The target was a nuclear transport factor 2 family protein from Flavobacterium, possibly a single domain of it. The site spanned strands, an adjoining helical stretch and nearby loops, mixing hydrophobic and charged side chains.

Target sequence: MKIKTVCADKMILQSISESSVKGNKLSNESAAEFYKSIATIPSTMKFQEKILSYNIQIDGTMAHVWTPYEFYLNDKLSHTGVNTFTLFKEKDSWKIIYLIDTRRK

Starting nanobody, numbered sequentially along the chain: EVQLLESGGGLVQPGGSLRLSCAASGRVSRLYRTAWFRQAPGKERELVSEIFLDGTIRYADSVKGRFTISRDNSKNTLYLQMNSLKPEDTAVYYCNAQELGPFGVLRYWGQGTLVTVSS

Structure prediction before any mutation:
Amino acid sequence: MKIKTVCADKMILQSISESSVKGNKLSNESAAEFYKSIATIPSTMKFQEKILSYNIQIDGTMAHVWTPYEFYLNDKLSHTGVNTFTLFKEKDSWKIIYLIDTRRK
Amino acid sequence: EVQLLESGGGLVQPGGSLRLSCAASGRVSRLYRTAWFRQAPGKERELVSEIFLDGTIRYADSVKGRFTISRDNSKNTLYLQMNSLKPEDTAVYYCNAQELGPFGVLRYWGQGTLVTVSS
């Protein structure tokens, strides 16, 4: 799926980490904090997300997208998980308003 | 999940040296950046030094030439060699690690180790 998307100004970003020892954890991050962190990464480091599949449901100007993924760091598998996106269609473009993912081995 | 445990803090006289260690356990293969931060009483936590997966190292101006960050990947341990210590280096030193994801960074913190520099 290639939806022409941009992030909404107040997009909510969350991640779920699961641990049998410490229990499950929900983490929050602002888009600004994420972009700041990305900006500090040396240009010689590579990272890539591979989307394995898309499941899309649309109701008018709302969409929900479910994407299992693999994330690679310097060409090595770092982790897998699922992204879930909630999008809102603003005029002619879809904007992500909420994202939560899981991170697994 | 990543667990971080600092050690090596203590009381030292000005001009002395200490070596801090941070043992990392858990899913450490996902970390792209590890770092030392410190927090002095009544002050905000500040970055001291960082090392990225590709070996890139950065230091705060206040510690350049005196502190050296390093890591031993076989032991999953981050080190901070602190030389020529000054009273203003007195702080709780924290180990920090970050895991990069497609849309966010997970951040892990140790509990800290106290360094006191006084005569």

All structures and binding effects described here were computed, not measured.

The first design, Arg30Asp with Val105Ser, ranked lower than the start. In CDR1, Arg30 had hydrogen-bonded to the target's backbone at Ser78 and Arg104; aspartate traded those bonds for a salt bridge to target Lys76. In CDR3, serine gained a backbone bond to target Glu29 but gave up valine's packing against target Phe34.

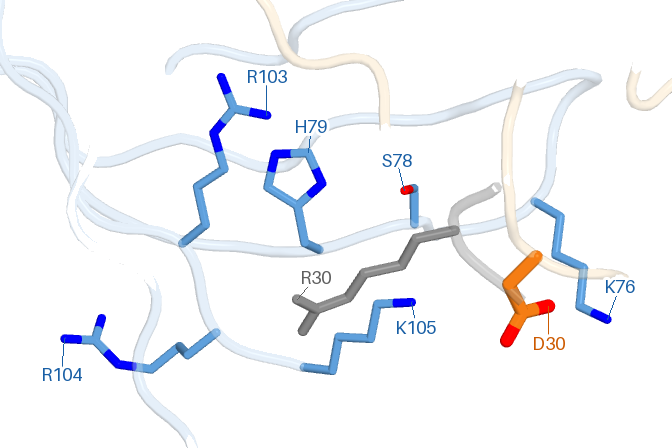
Arg30Asp near target Lys76, Ser78 and Arg104, with the old side chain gray, the new one orange and target residues blue. Each close-up shows one of several predicted models, with close polar atoms joined by dashes; the text counts only contacts that most of the models share.

Leu53Phe and Asp54Pro, in CDR2, were predicted to weaken binding. Leucine had rested on the target's Met45 and Leu73, whereas phenylalanine only grazed the surface. Proline could not replace aspartate's hydrogen bond to target Thr44.

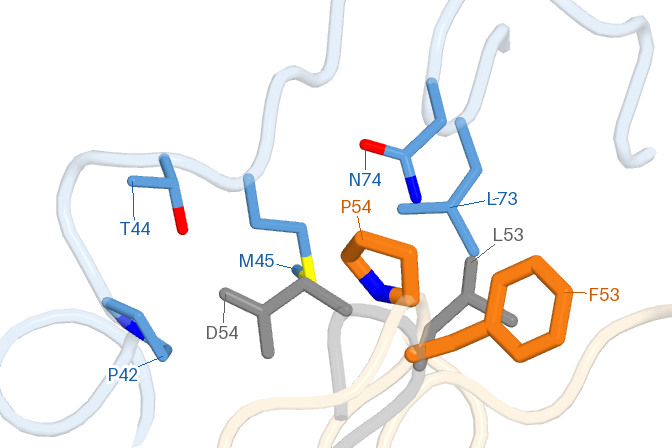
Leu53Phe and Asp54Pro near target Thr44, Met45 and Leu73.

Gly104Thr with Leu106Thr left the ranking about level, so the start remained the current lead. Both threonines hydrogen-bonded to target Arg103, and binder Thr104 also packed against the target's Ser15 and Glu29. Losing leucine's packing on Arg103 may have offset these gains.

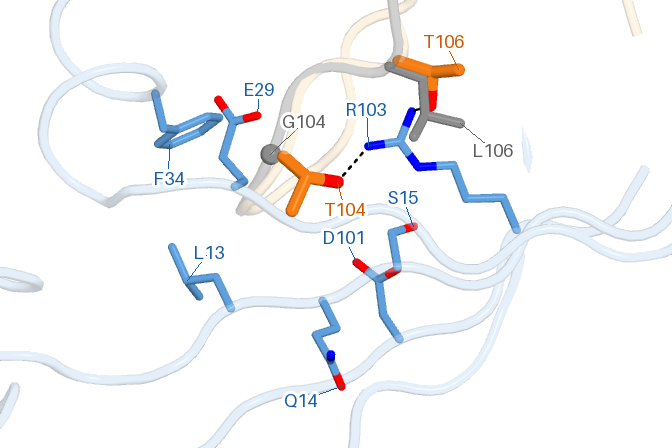
Gly104Thr and Leu106Thr near target Ser15, Glu29 and Arg103.

With Arg30Asp, Phe52Trp and Val105Thr, predicted binding was far weaker, and no reliable pose emerged. The binder's Phe52 had lain against target Thr40, Ile41, Pro42 and Met45. Tryptophan may have been too bulky there, though the other swaps could equally have been responsible.

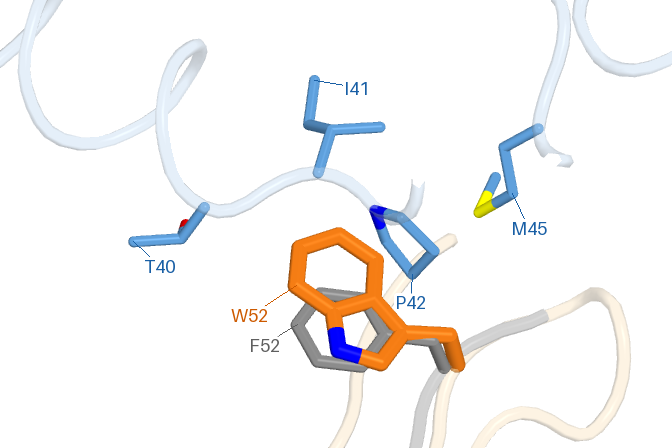
Phe52Trp near target Thr40, Ile41, Pro42 and Met45.

Three CDR3 swaps, Leu100Met, Gly101Arg and Gly104Thr, ranked higher and gave a new current lead. Methionine kept leucine's contacts with target Phe47 and Phe71 and exchanged Ile41 for Phe34 and Ile38. Where glycine had made little contact, arginine formed a salt bridge to target Asp101 and hydrogen bonds to Ser15, Ser17 and the Ile16 backbone, despite the nearby positive charge of Arg103. Threonine packed on target Leu13, Ser15 and Glu29. Filling space left by the glycines plausibly helped, but no swap was isolated.

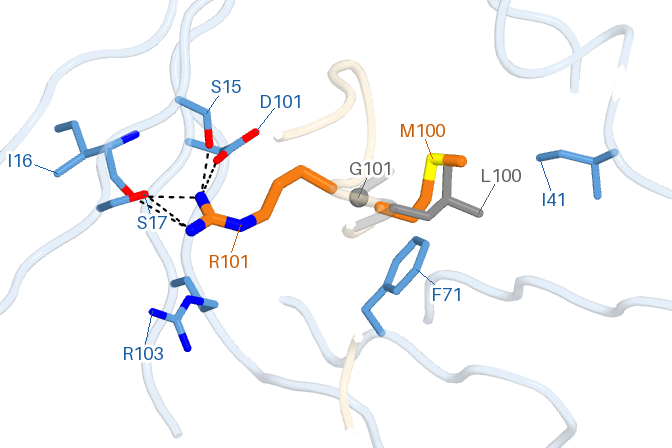
Leu100Met and Gly101Arg near target Ser15, Ser17, Phe71 and Asp101.

Against this lead, Arg30Tyr, Pro102Met and Phe103Asn ranked lower. Tyrosine lost the bond to the target's Ser78 backbone, and methionine lost proline's contact with target Phe71. Asparagine hydrogen-bonded to target Asn83 and Asp101, probably poor compensation for phenylalanine's hydrophobic packing on Ile3, Leu13 and Phe85.

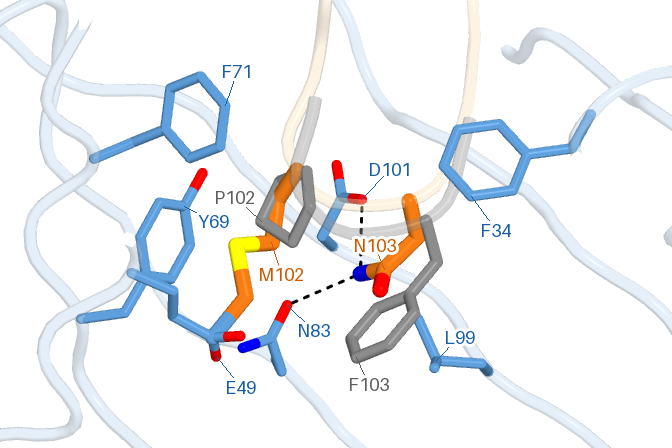
Pro102Met and Phe103Asn near target Phe71, Asn83 and Asp101.

Predicted binding was essentially unchanged by Asp54Ser and Leu106Ile, which were not kept. Serine preserved the hydrogen bond to target Thr44, suggesting that a short polar group sufficed without a charge. Isoleucine, like leucine, only brushed the target.

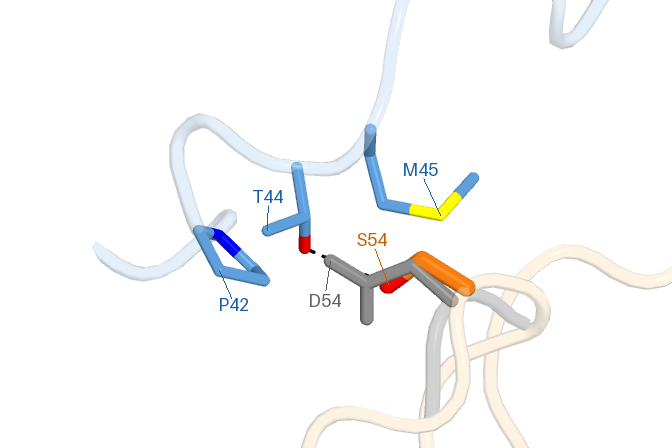
Asp54Ser near target Pro42, Thr44 and Met45.

The design carrying Asp54Phe and Arg101Leu ranked lower. Phenylalanine touched target Met45 but lost the Thr44 bond. Leucine still packed on the target's His79 and Arg103, but its hydrocarbon side chain could supply neither arginine's salt bridge nor its hydrogen bonds.

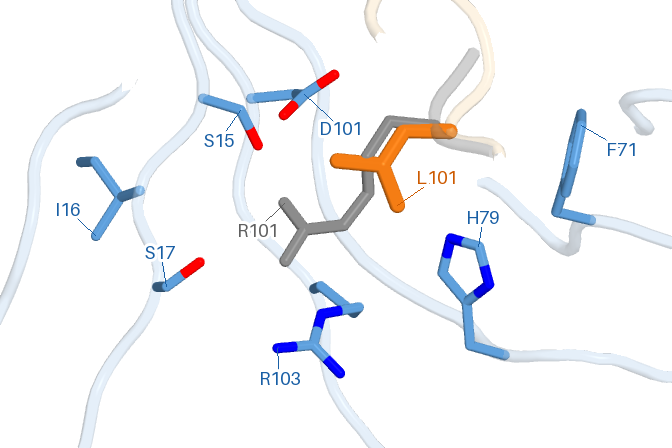
Arg101Leu near target Ser17, His79, Asp101 and Arg103.

Asp54Gln, Val105Asn and Leu106Ser were predicted to weaken binding greatly, and the model could not place the nanobody with confidence. Glutamine may have been too long for aspartate's spot beside target Thr44, or asparagine too polar for valine's against target Phe34.

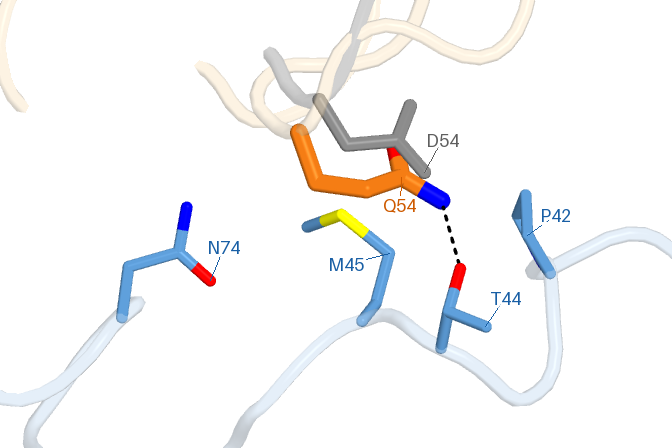
Asp54Gln near target Pro42, Thr44 and Met45.

Predicted binding was weaker with Leu31Tyr, Phe103Met and Thr104Arg. Tyrosine, like leucine, stayed peripheral. Methionine reached the target's Cys7 and Met11 but left Leu13 and Phe85. The new arginine formed a salt bridge to target Asp101, while binder Arg101 gained one to target Glu49. These gains perhaps failed to cover the lost aromatic packing and binder Arg30's lost backbone bond.

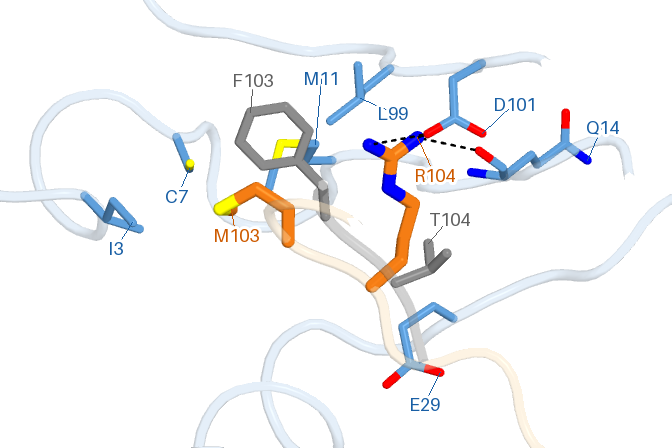
Thr104Arg and Phe103Met near target Cys7, Met11 and Asp101.

Arg30Ser with Gln98Asn ranked higher and became the current lead. Serine gave up the bond to the target's Ser78 backbone and hydrogen-bonded to target Arg103, removing a close approach of like charges. At binder position 98, neither side chain held a lasting target contact, and the source of the gain was uncertain.

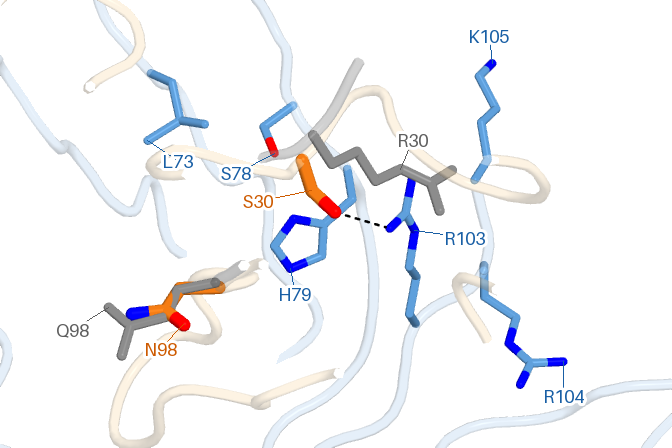
Arg30Ser and Gln98Asn with target Ser78, His79 and Arg103.

Ser30Lys, Leu53Val and Thr104Asp ranked far lower, with no dependable pose. Aspartate would have brought negative charge near the target's Glu29 and Asp101, a possible source of repulsion. The swaps also removed serine's hydroxyl beside target Arg103 and shortened the side chain resting on target Leu73.

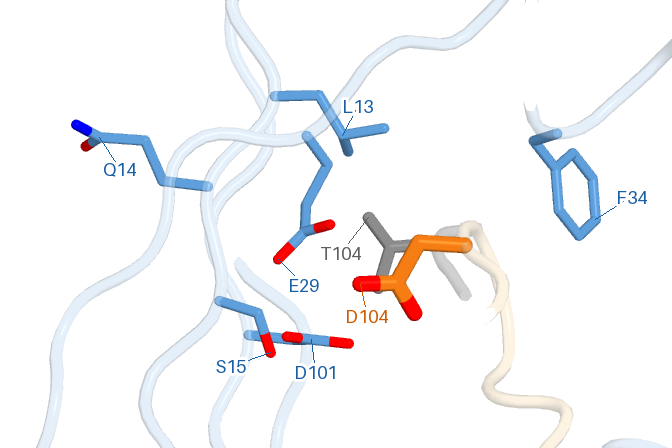
Thr104Asp near target Ser15, Glu29 and Asp101.

Arg27Glu and Glu99Trp were predicted to weaken binding. In CDR1, glutamate turned a like-charge contact with target Arg103 into a salt bridge, but lost a bond to the target's Arg104 backbone. Tryptophan merely packed on Arg103, where binder Glu99 had formed a salt bridge. The new charge pair may have been an inadequate substitute for the old.

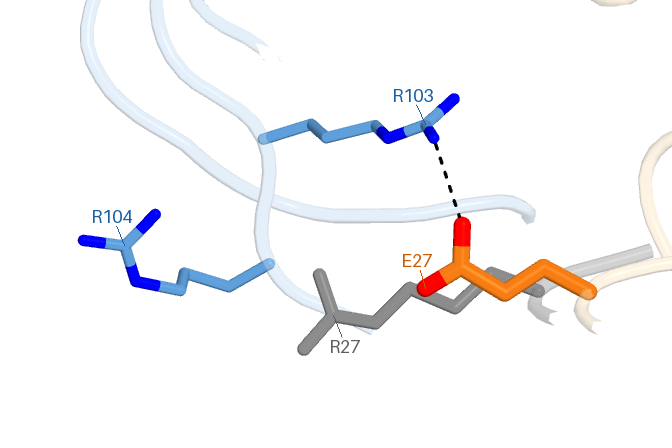
Arg27Glu near target Arg103 and Arg104.

Tyr32Arg with Thr56Ser ranked far lower and yielded no trustworthy complex. The binder's Tyr32 had packed against target Ile41, Phe47 and Leu73, a hydrophobic patch likely to resist a charge. Serine also lacked the methyl group of threonine, which had touched target Pro42.

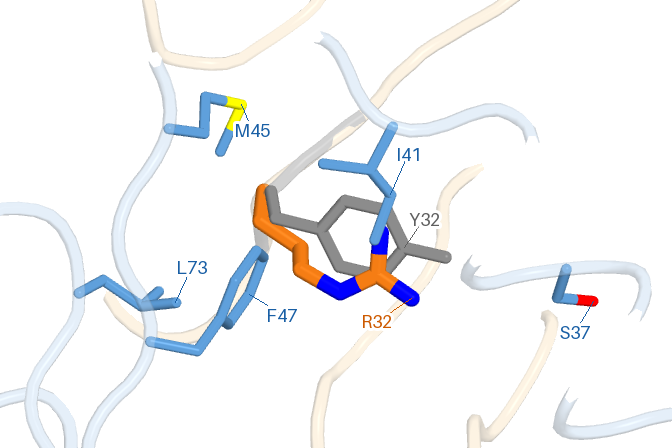
Tyr32Arg, laid onto the earlier design's pose, near target Ile41, Phe47 and Leu73.

Ser29Thr, Ser30Glu and Tyr32Trp gave weaker predicted binding. Threonine lost serine's marginal contacts, but glutamate formed a salt bridge with target Arg103 and tryptophan kept tyrosine's hydrophobic partners. Some packing disappeared elsewhere, including binder Phe52 on target Ile41, yet the contacts offered no clear explanation.

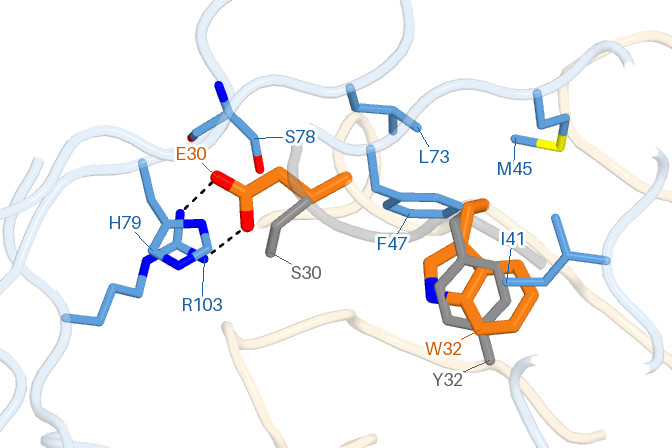
Tyr32Trp and Ser30Glu near target Ile41, Phe47, Leu73 and Arg103.

With Ser29Tyr and Phe103Ile, the design ranked far lower and had no convincing pose. Branched isoleucine may have failed to fill the ring's place against target Leu13, Phe85 and Leu99. Tyrosine also added bulk where serine had only skimmed the target.

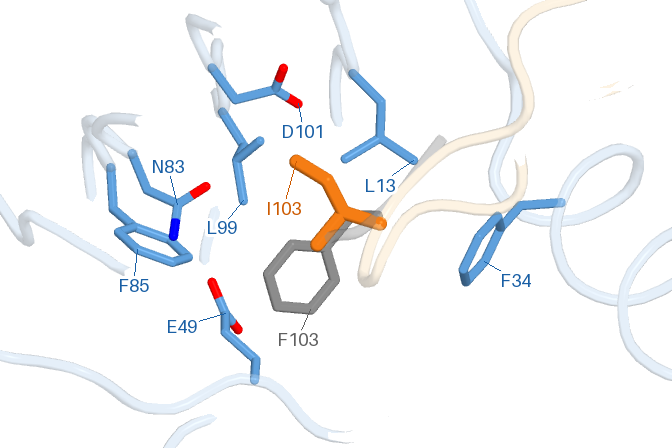
Phe103Ile, laid onto the earlier design's pose, near target Leu13, Phe85 and Leu99.

Ser30Arg and Leu106Thr were predicted to strengthen binding and were kept. The restored arginine gave up serine's bond to target Arg103 but again bonded to the target's backbone at Ser78 and Arg104, while binder Arg27 lost its like-charge contact with Arg103. Threonine made little contact where leucine had packed on target Ser15. Since swaps in both directions at position 30 had accompanied gains, arginine could not take the credit alone.

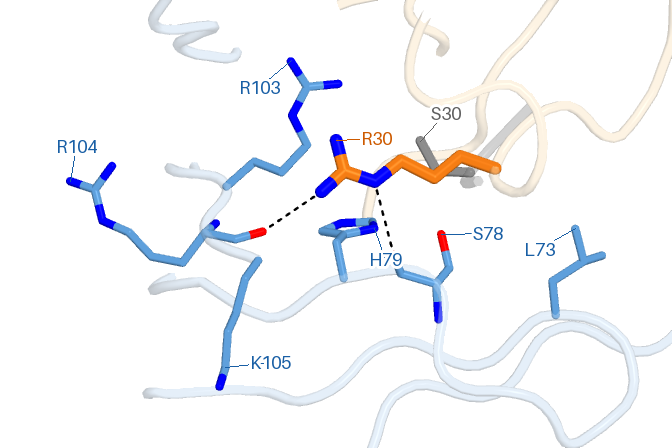
Ser30Arg near target Ser78, Arg103 and Arg104.

This last design was the best overall, ranking far higher than the start with a confidently predicted interface. It carried Gln98Asn, Leu100Met, Gly101Arg, Gly104Thr and Leu106Thr, all in CDR3.

Final sequence: EVQLLESGGGLVQPGGSLRLSCAASGRVSRLYRTAWFRQAPGKERELVSEIFLDGTIRYADSVKGRFTISRDNSKNTLYLQMNSLKPEDTAVYYCNANEMRPFTVTRYWGQGTLVTVSS

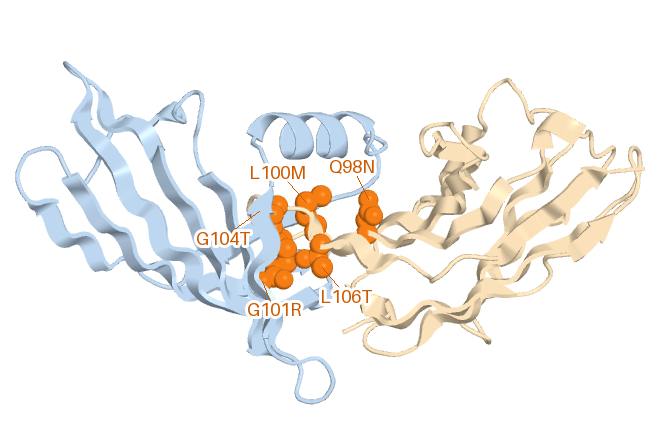
The final complex, with the target pale blue, the binder pale orange and side chains that differ from the start as orange spheres.

The predictions favored a CDR3 combining hydrophobic packing with well-placed polar groups. The binder's Met100, Pro102, Phe103 and Val105 covered the target's Phe34, Phe47, Tyr69, Phe71, Phe85 and Leu99. Its Arg101 paired with target Asp101, Glu99 with target Arg103, and Arg107 with target Glu29, while small, neutral Thr104 bonded to target Ser15. Outside CDR3, the binder's Tyr32, Phe52 and Leu53 covered the target's Ile41, Met45 and Leu73. Binder position 54 suited a short hydrogen-bonding side chain, aspartate or serine, and position 30 suited arginine or serine.

Although swaps always came in groups, the predictions argued against replacing the binder's Phe103, making Val105 polar, putting a charge at 32 or 104, placing an acid at 30, or enlarging 52 or 54. A new salt bridge was no guarantee of stronger predicted binding, particularly when it came at the cost of existing packing or backbone hydrogen bonds.